Scientist: The binder covers a surface of acylphosphatase made up of a helix, the loop leading into it and the C-terminal stretch.

The target sequence is: MGFFNKHKSERKSDPTDDSRETWQLTISGIVQGVGFRWSVLTLAQKMKMTGNVRNNSDRTVTITLQAELSRVNQFCAELPKNISQFARISNIKKEKLTKVSKMNGFHVLY

The starting design, a 79-residue minibinder, is: QSPYDVAQKILSMTKEEYLELFRRFREIAIRRGAMSPEKADAIDEKFKKMSLEEIKQGIFVLLDRYPAVSQELMRELAQ

Predicted complex (target, then binder):
């Protein structure tokens, strides 16, 4: 029994997608032309992740993951352990995306 | 079979399948002018001496470095 109820800001009127999070990772380092996107695909398959990976024009790589933050953090921790000796990660920037449609599978985009 | 399905298969090929994949890759790369026959022969010779995992990583580098060749290859394999 609550004596005072806080009825604002704590509940969304339509929580239909609360369980579906989408996170964007921007990876800096030596990550293009070294097989990195295919190493990402390998890890994503191993972890049963949904999303995609693409090279950016500024030599970074974007990985999009549709998963809970805890799974995304696990992916980030595993990523340096699962790339070739030719690749080096210098930074991972993480950003939550909103209003992203359901994604299927994991894809290397060109 | 979609290009997505082909990409998934590339992750778990046997050594012979990776060697066949490279034979197809090199044909496209040479035709497109992206790779000389001499460079392709050098890669073939390296792959003969490599383990499965080494060949797999070499394939990953090739697929990443030659995007137009890779896209054509995956479309062919999806047919």
């Amino acid at each position: 029994m609550g004596f005072f109820n806080k009825h604002k800001s704590e509940r969304k009127s339509d929580p239909t997608d609360d369980s579906r999070e989408t996170w964007q990772l921007t990876i800096s380092g030596i990550v293009q032309g070294v097989g990195f996107r295919w190493s990402v695909l390998t890890l994503a398959q191993k972890m049963k992740m949904t999303g995609n990976v693409r090279n950016n024009s500024d030599r970074t790589v974007t990985i999009t993951l549709q998963a809970e933050l805890s799974r995304v953090n696990q992916f980030c921790a595993e990523l340096p352990k699962n790339i070739s000796q030719f690749a080096r990660i210098s930074n991972i920037k993480k950003e939550k995306l909103t209003k992203v449609s359901k994604m299927n599978g994991f894809h290397v985009l060109y | 079979q979609s290009p997505y399905d082909v990409a998934q298969k590339i992750l778990s090929m046997t050594k012979e399948e990776y060697l066949e994949l490279f034979r197809r890759f090199r044909e496209i790369a040479i035709r497109r002018g992206a790779m000389s026959p001499e460079k392709a022969d050098a890669i073939d010779e390296k792959f003969k001496k490599m383990s499965l995992e080494e060949i797999k990583q070499g394939i990953f580098v090739l697929l990443d470095r030659y995007p137009a060749v890779s896209q054509e290859l995956m479309r062919e394999l999806a047919q």

How do they meet?

Colleague: Binder helices 1, 4 and 5 gather around the target's Trp38, reaching its Gly33 loop and terminal Tyr110. Everything I say about structures and binding is computed, not measured. Each step mutates the best binder so far, the current lead, and only improvements carry forward.

Scientist: Does the R65L variant bind less or more avidly than the starting design?

Colleague: Less avidly, by prediction. Arg65, in binder helix 4, hydrogen-bonds to the backbone of target Gly33. Leucine rests against that glycine but cannot supply the bond, which may explain the drop.

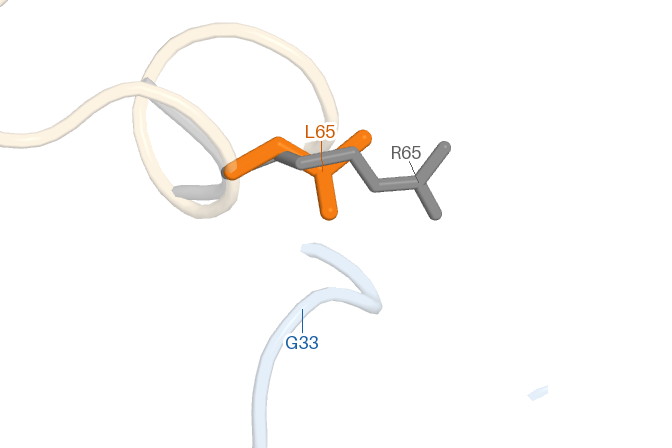
R65L beside target Gly33, with the old side chain gray, the new one orange and the target blue. The close-ups each come from a single predicted structure, whose polar contacts are dashed; the discussion ignores those that don't recur across predictions.

Scientist: Describe how Q71R binds compared with the current lead.

Colleague: Far more weakly, in the model. Either residue in helix 5 lies against target Tyr110, while binder Tyr4 loses touch with target Gly105. Those contacts hardly explain so large a loss.

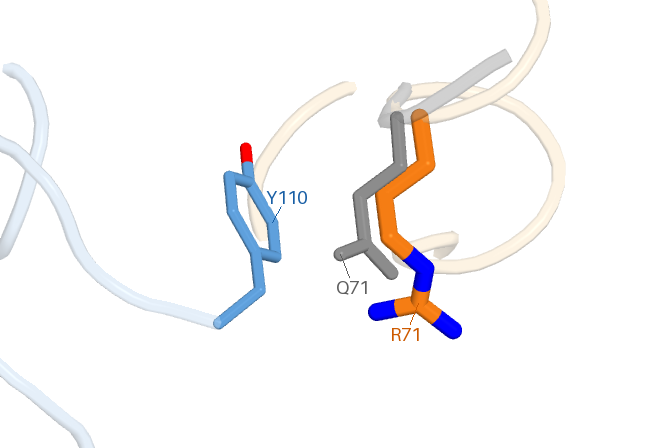
Q71R beside target Tyr110.

Scientist: Is A7S with Q57S predicted to bind more strongly?

Colleague: No, it appears far weaker. Serine at 7, in helix 1, still meets target Trp38, and position 57, in helix 4, only grazes the target before and after. Neither mutation can be blamed alone.

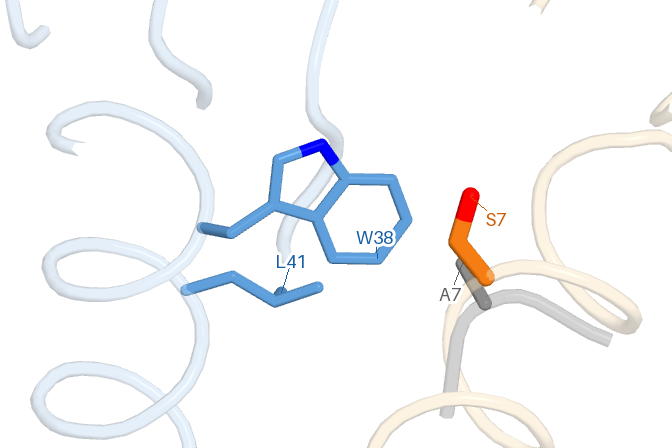
A7S with target Trp38 and Leu41.

Scientist: Does D64E bind less or more avidly?

Colleague: Far less avidly, by prediction. Asp64, in helix 4, hydrogen-bonds to the target backbone from Gly33 through Phe36 and forms a salt bridge with target Arg37. Glutamate keeps the charge, but the variant cannot be placed reliably. Its extra length probably misfits that loop.

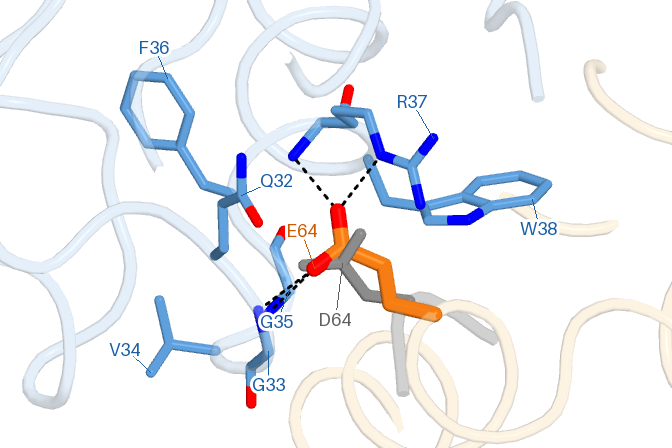
D64E with target residues Gln32 through Trp38.

Scientist: How does L11F compare with the current lead?

Colleague: Its predicted binding is much weaker. Leu11, in helix 1, nestles among target Trp38, Leu41 and Gln45. A rigid ring may crowd that spot, although the variant's position is too uncertain to tell.

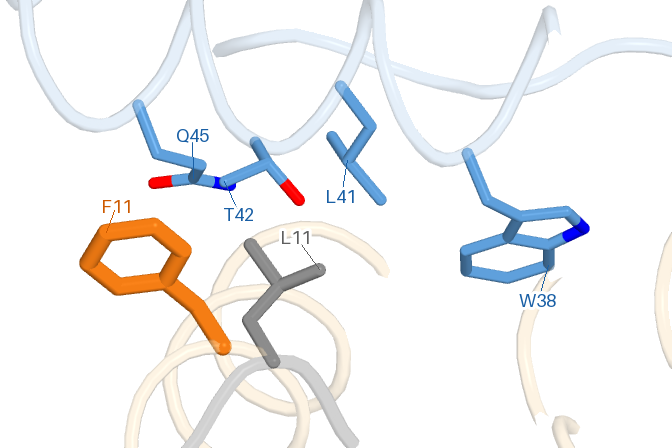
L11F with target Trp38, Leu41, Thr42 and Gln45.

Scientist: Is F60Y predicted to bind more strongly?

Colleague: No, it appears comparable. The helix 4 ring stays against target Trp38, and tyrosine adds contact with target Ser39 and a hydrogen bond to Thr42. The cost of stripping water from the hydroxyl may cancel the gain. Phenylalanine stays.

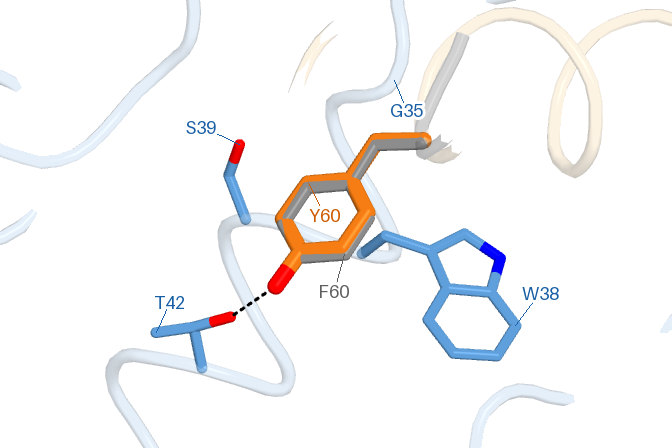
F60Y with target Trp38, Ser39 and Thr42.

Scientist: Is L11D a less or more avid binder?

Colleague: Far less avid, in the model. Aspartate touches target Thr42 instead of Trp38, Leu41 and Gln45, and binder Gln8 loses its hydrogen bond to target Gln45. Despite new contacts elsewhere, a charge seems ill suited to this largely greasy patch.

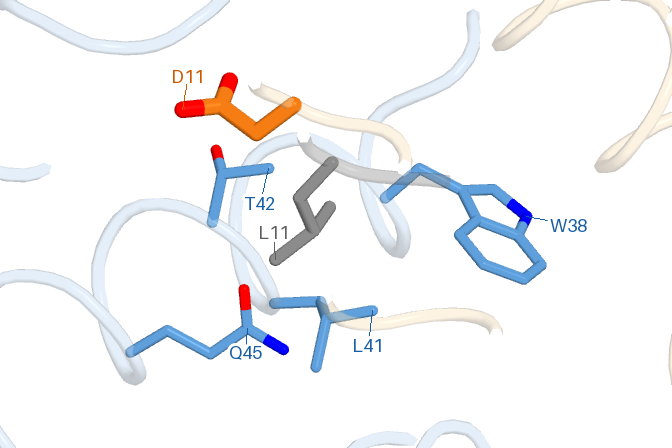
L11D with target Trp38, Leu41, Thr42 and Gln45.

Scientist: Describe the binding after the Q57F step.

Colleague: It is computed to be far weaker. Glutamine only brushes target Ser39 and Ser84, whereas phenylalanine settles against Ser84. That closer contact leaves the loss unexplained.

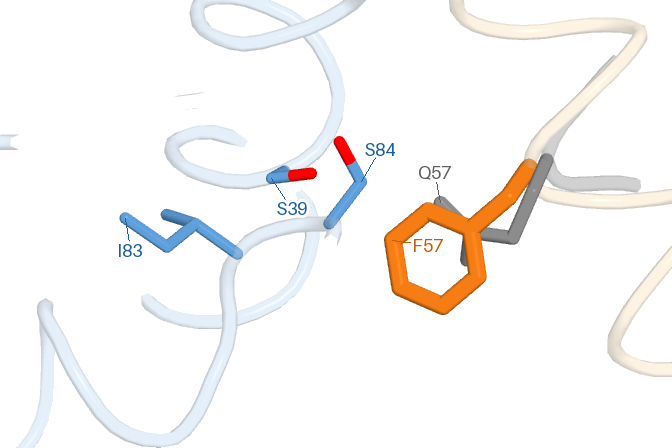
Q57F with target Ser39, Ile83 and Ser84.

Scientist: Are L11M and F60L together predicted to strengthen binding?

Colleague: No, they appear to weaken it greatly. Both original residues lean on target Trp38, and no trustworthy arrangement emerges for the variant. Hydrophobicity alone seems insufficient, though the mutations' effects cannot be separated.

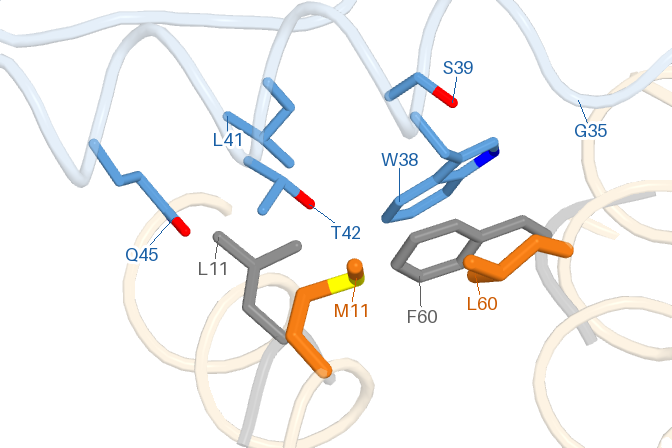
L11M and F60L with target residues including Trp38, Leu41 and Gln45.

Scientist: Does A7I bind less or more avidly?

Colleague: Much less avidly, by prediction. Binder Ala7 sits against target Trp38, while the isoleucine variant has no dependable placement. Branching next to the backbone may be awkward here.

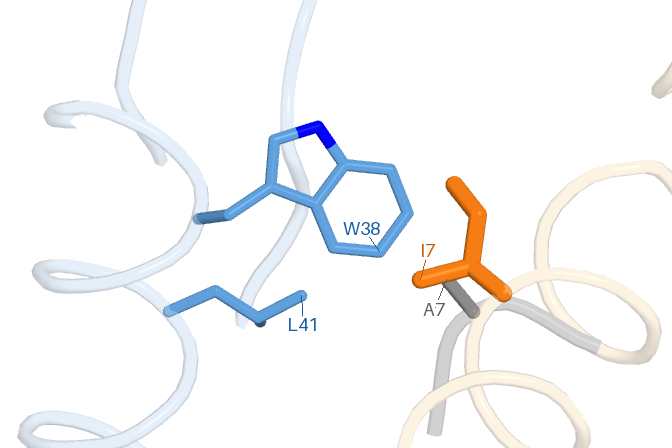
A7I with target Trp38 and Leu41.

Scientist: How does Q8Y bind relative to the current lead?

Colleague: More tightly, in the model. This helix 1 position trades its hydrogen bond to target Gln45 for packing on target Leu41 and a bond to the backbone of target Phe106. A ring tipped with a hydroxyl can do both, which apparently outweighs binder Tyr4 leaving target Gly105 and Phe106. Q8Y carries forward.

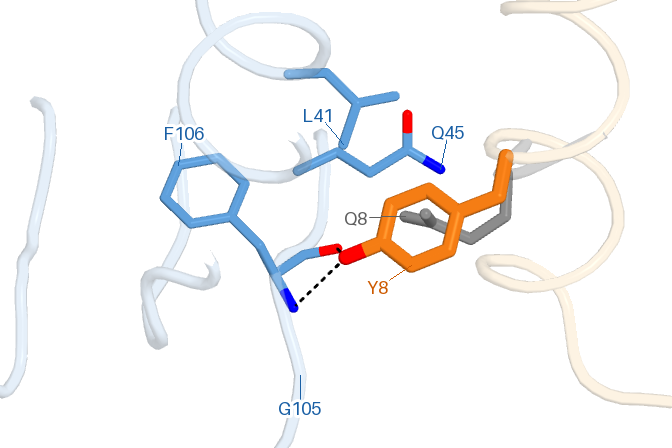
Q8Y with target Leu41, Gln45, Gly105 and Phe106.

Scientist: On that background, is F60W predicted to bind more strongly?

Colleague: No, it appears far weaker. Tryptophan still meets target Trp38, but binder Asp64 loses hydrogen bonds to target Phe36 and Arg37, and binder Pro67 leaves target Tyr110. The larger ring may nudge the binder out of alignment.

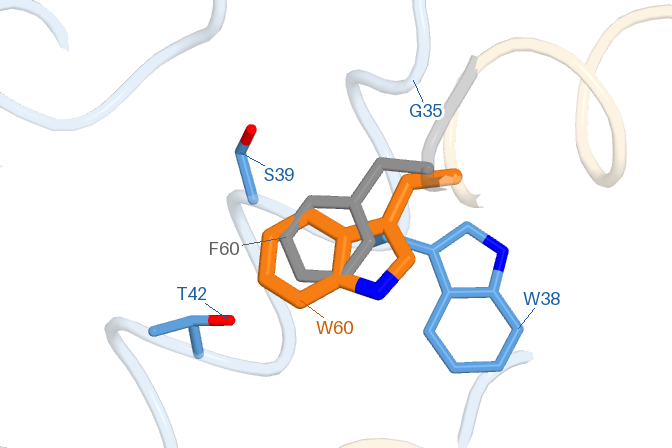
F60W with target Gly35, Trp38, Ser39 and Thr42.

Scientist: Does V61A bind less or more avidly?

Colleague: Far less avidly, as computed. In the current lead, Val61 of helix 4 fits against target Val34 and Phe86. Alanine merely skims the loop, probably leaving a gap, and binder Asp64 loses its backbone hydrogen bond to target Arg37.

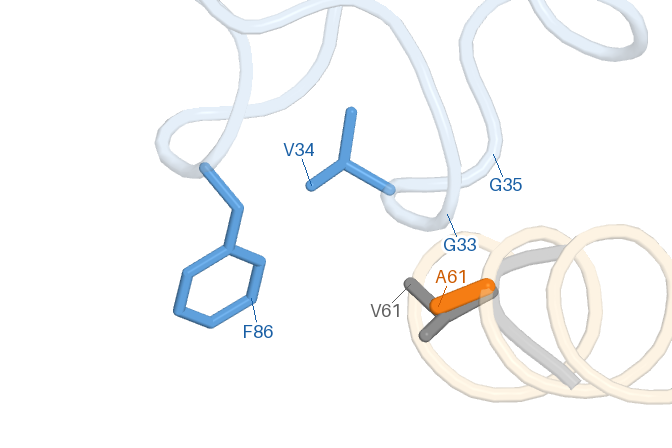
V61A with target Gly33, Val34, Gly35 and Phe86.

Scientist: Describe how A7V compares.

Colleague: Its modelled binding is much weaker. Valine keeps alanine's contact with target Trp38, but binder Tyr8 leaves target Leu41, and binder Asp64 loses that same backbone bond. As with isoleucine, a branch near the backbone may disturb the fit.

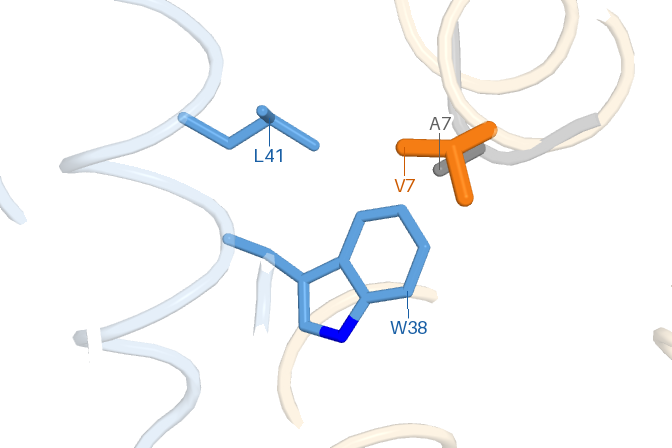
A7V with target Trp38 and Leu41.

Scientist: Is L11E with L63V predicted to bind more strongly?

Colleague: No, it appears far weaker, with no reliable docking. Both leucines contact target Trp38, and Leu63, in helix 4, also hydrogen-bonds through its backbone to target Tyr110. The charge echoes L11D, but either mutation could be responsible.

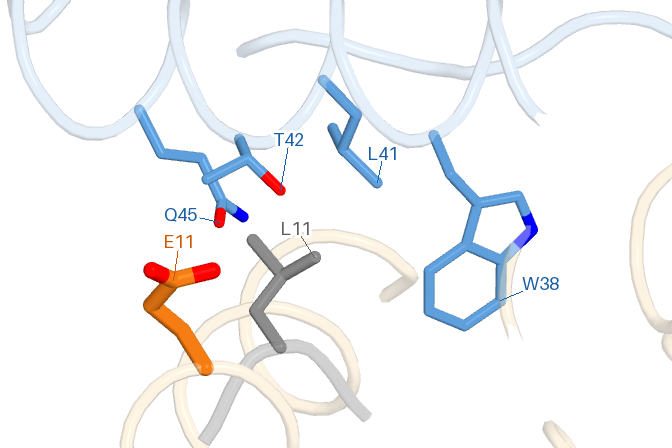
L11E with target Trp38, Leu41, Thr42 and Gln45.

Scientist: Does the D64T step make binding less or more avid?

Colleague: Far less avid, by prediction, and the binder's placement is uncertain. Threonine lacks the carboxylate that serves both the target loop and Arg37. Taken with D64E, this suggests the site needs aspartate's shape as well as its charge.

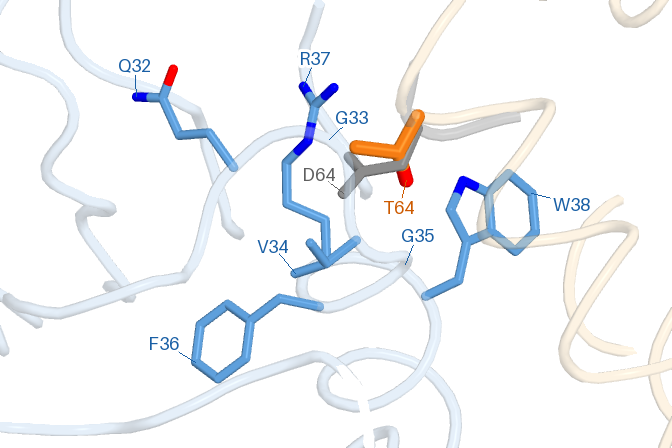
D64T laid onto the earlier design's pose, with target Gln32 through Trp38.

Scientist: How does L63Y with S70W compare with the current lead?

Colleague: It is expected to bind far more weakly. Binder Leu63 touches target Trp38, and Ser70, in helix 5, touches target Tyr110. Two large rings may overfill that space, but without a credible structure this remains a guess.

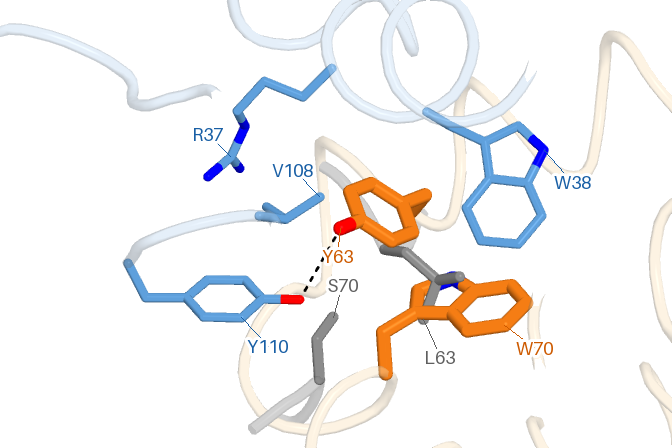
L63Y and S70W with target Arg37, Trp38, Val108 and Tyr110.

Scientist: Is M74L predicted to bind more strongly?

Colleague: Yes, it appears stronger. Met74, in helix 5, touches target Trp38 and Tyr110. Leucine keeps only Trp38, and binder Leu11 loses its contact with that tryptophan, so the contacts don't explain the gain. Leucine's lower flexibility might help. M74L joins Q8Y in the current lead.

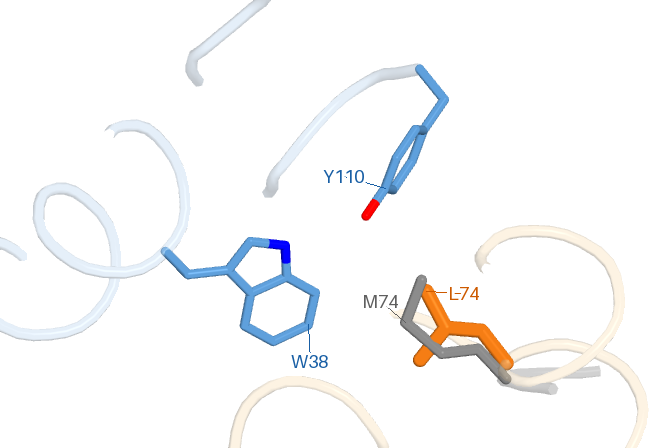
M74L with target Trp38 and Tyr110.

Scientist: Does A7Q with P67D bind less or more avidly?

Colleague: More avidly, by prediction. Binder Gln7, unbranched near the backbone, keeps contact with target Trp38 and reaches target Val108, packing against it and hydrogen-bonding to its backbone. Asp67, in helix 5, retains proline's contact with target Tyr110 and adds a salt bridge to target Arg37. Binder Leu11 also regains target Trp38, and binder Leu74 meets target Tyr110. Both mutations are kept, though neither can be credited alone.

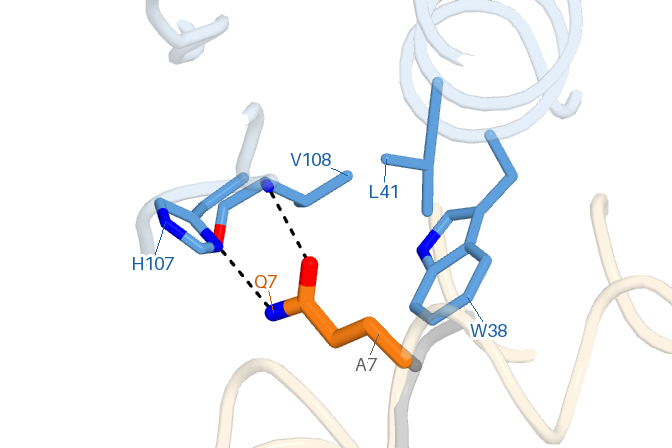
A7Q with target Trp38, Leu41, His107 and Val108.

Scientist: Which design is best overall?

Colleague: The one carrying A7Q, Q8Y, P67D and M74L. It is predicted to bind far better than the start, with a confidently modelled interface.

Its sequence is: QSPYDVQYKILSMTKEEYLELFRRFREIAIRRGAMSPEKADAIDEKFKKMSLEEIKQGIFVLLDRYDAVSQELLRELAQ

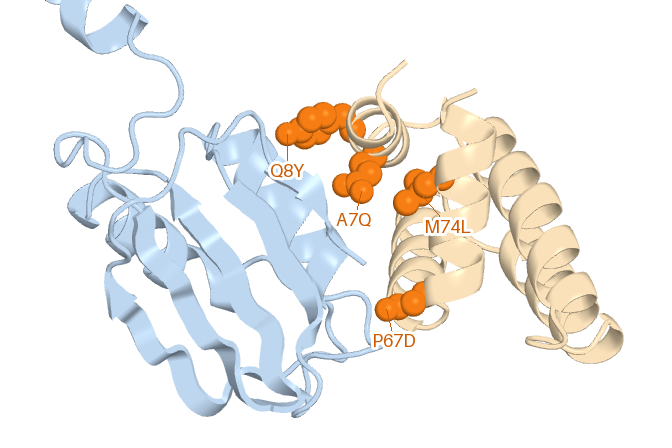
The whole final complex, with the target pale blue, the binder pale orange and side chains that differ from the start as orange spheres.

Scientist: What does this target want from a binder?

Colleague: The predictions favor aspartate at binder position 64, engaging the target's Gly33 loop and Arg37, supported by valine at 61 and arginine at 65. Around target Trp38 they favor closely fitted hydrophobic side chains, with leucine at 11 and phenylalanine or tyrosine at 60. Binder Ile10 and Leu63 also line that site, though neither is varied alone, and leucine is preferred to methionine at 74.

Along the target's C-terminal strand, they favor tyrosine at binder position 8, which both packs and bonds to backbone. Glutamine at 7 does likewise and is favored together with aspartate at 67, opposite target Arg37.

They argue against valine or isoleucine at 7, aspartate or phenylalanine at 11, phenylalanine at 57, tryptophan at 60, alanine at 61, leucine at 65 and arginine at 71. At 64, even a mutation as conservative as glutamate is predicted to cost heavily.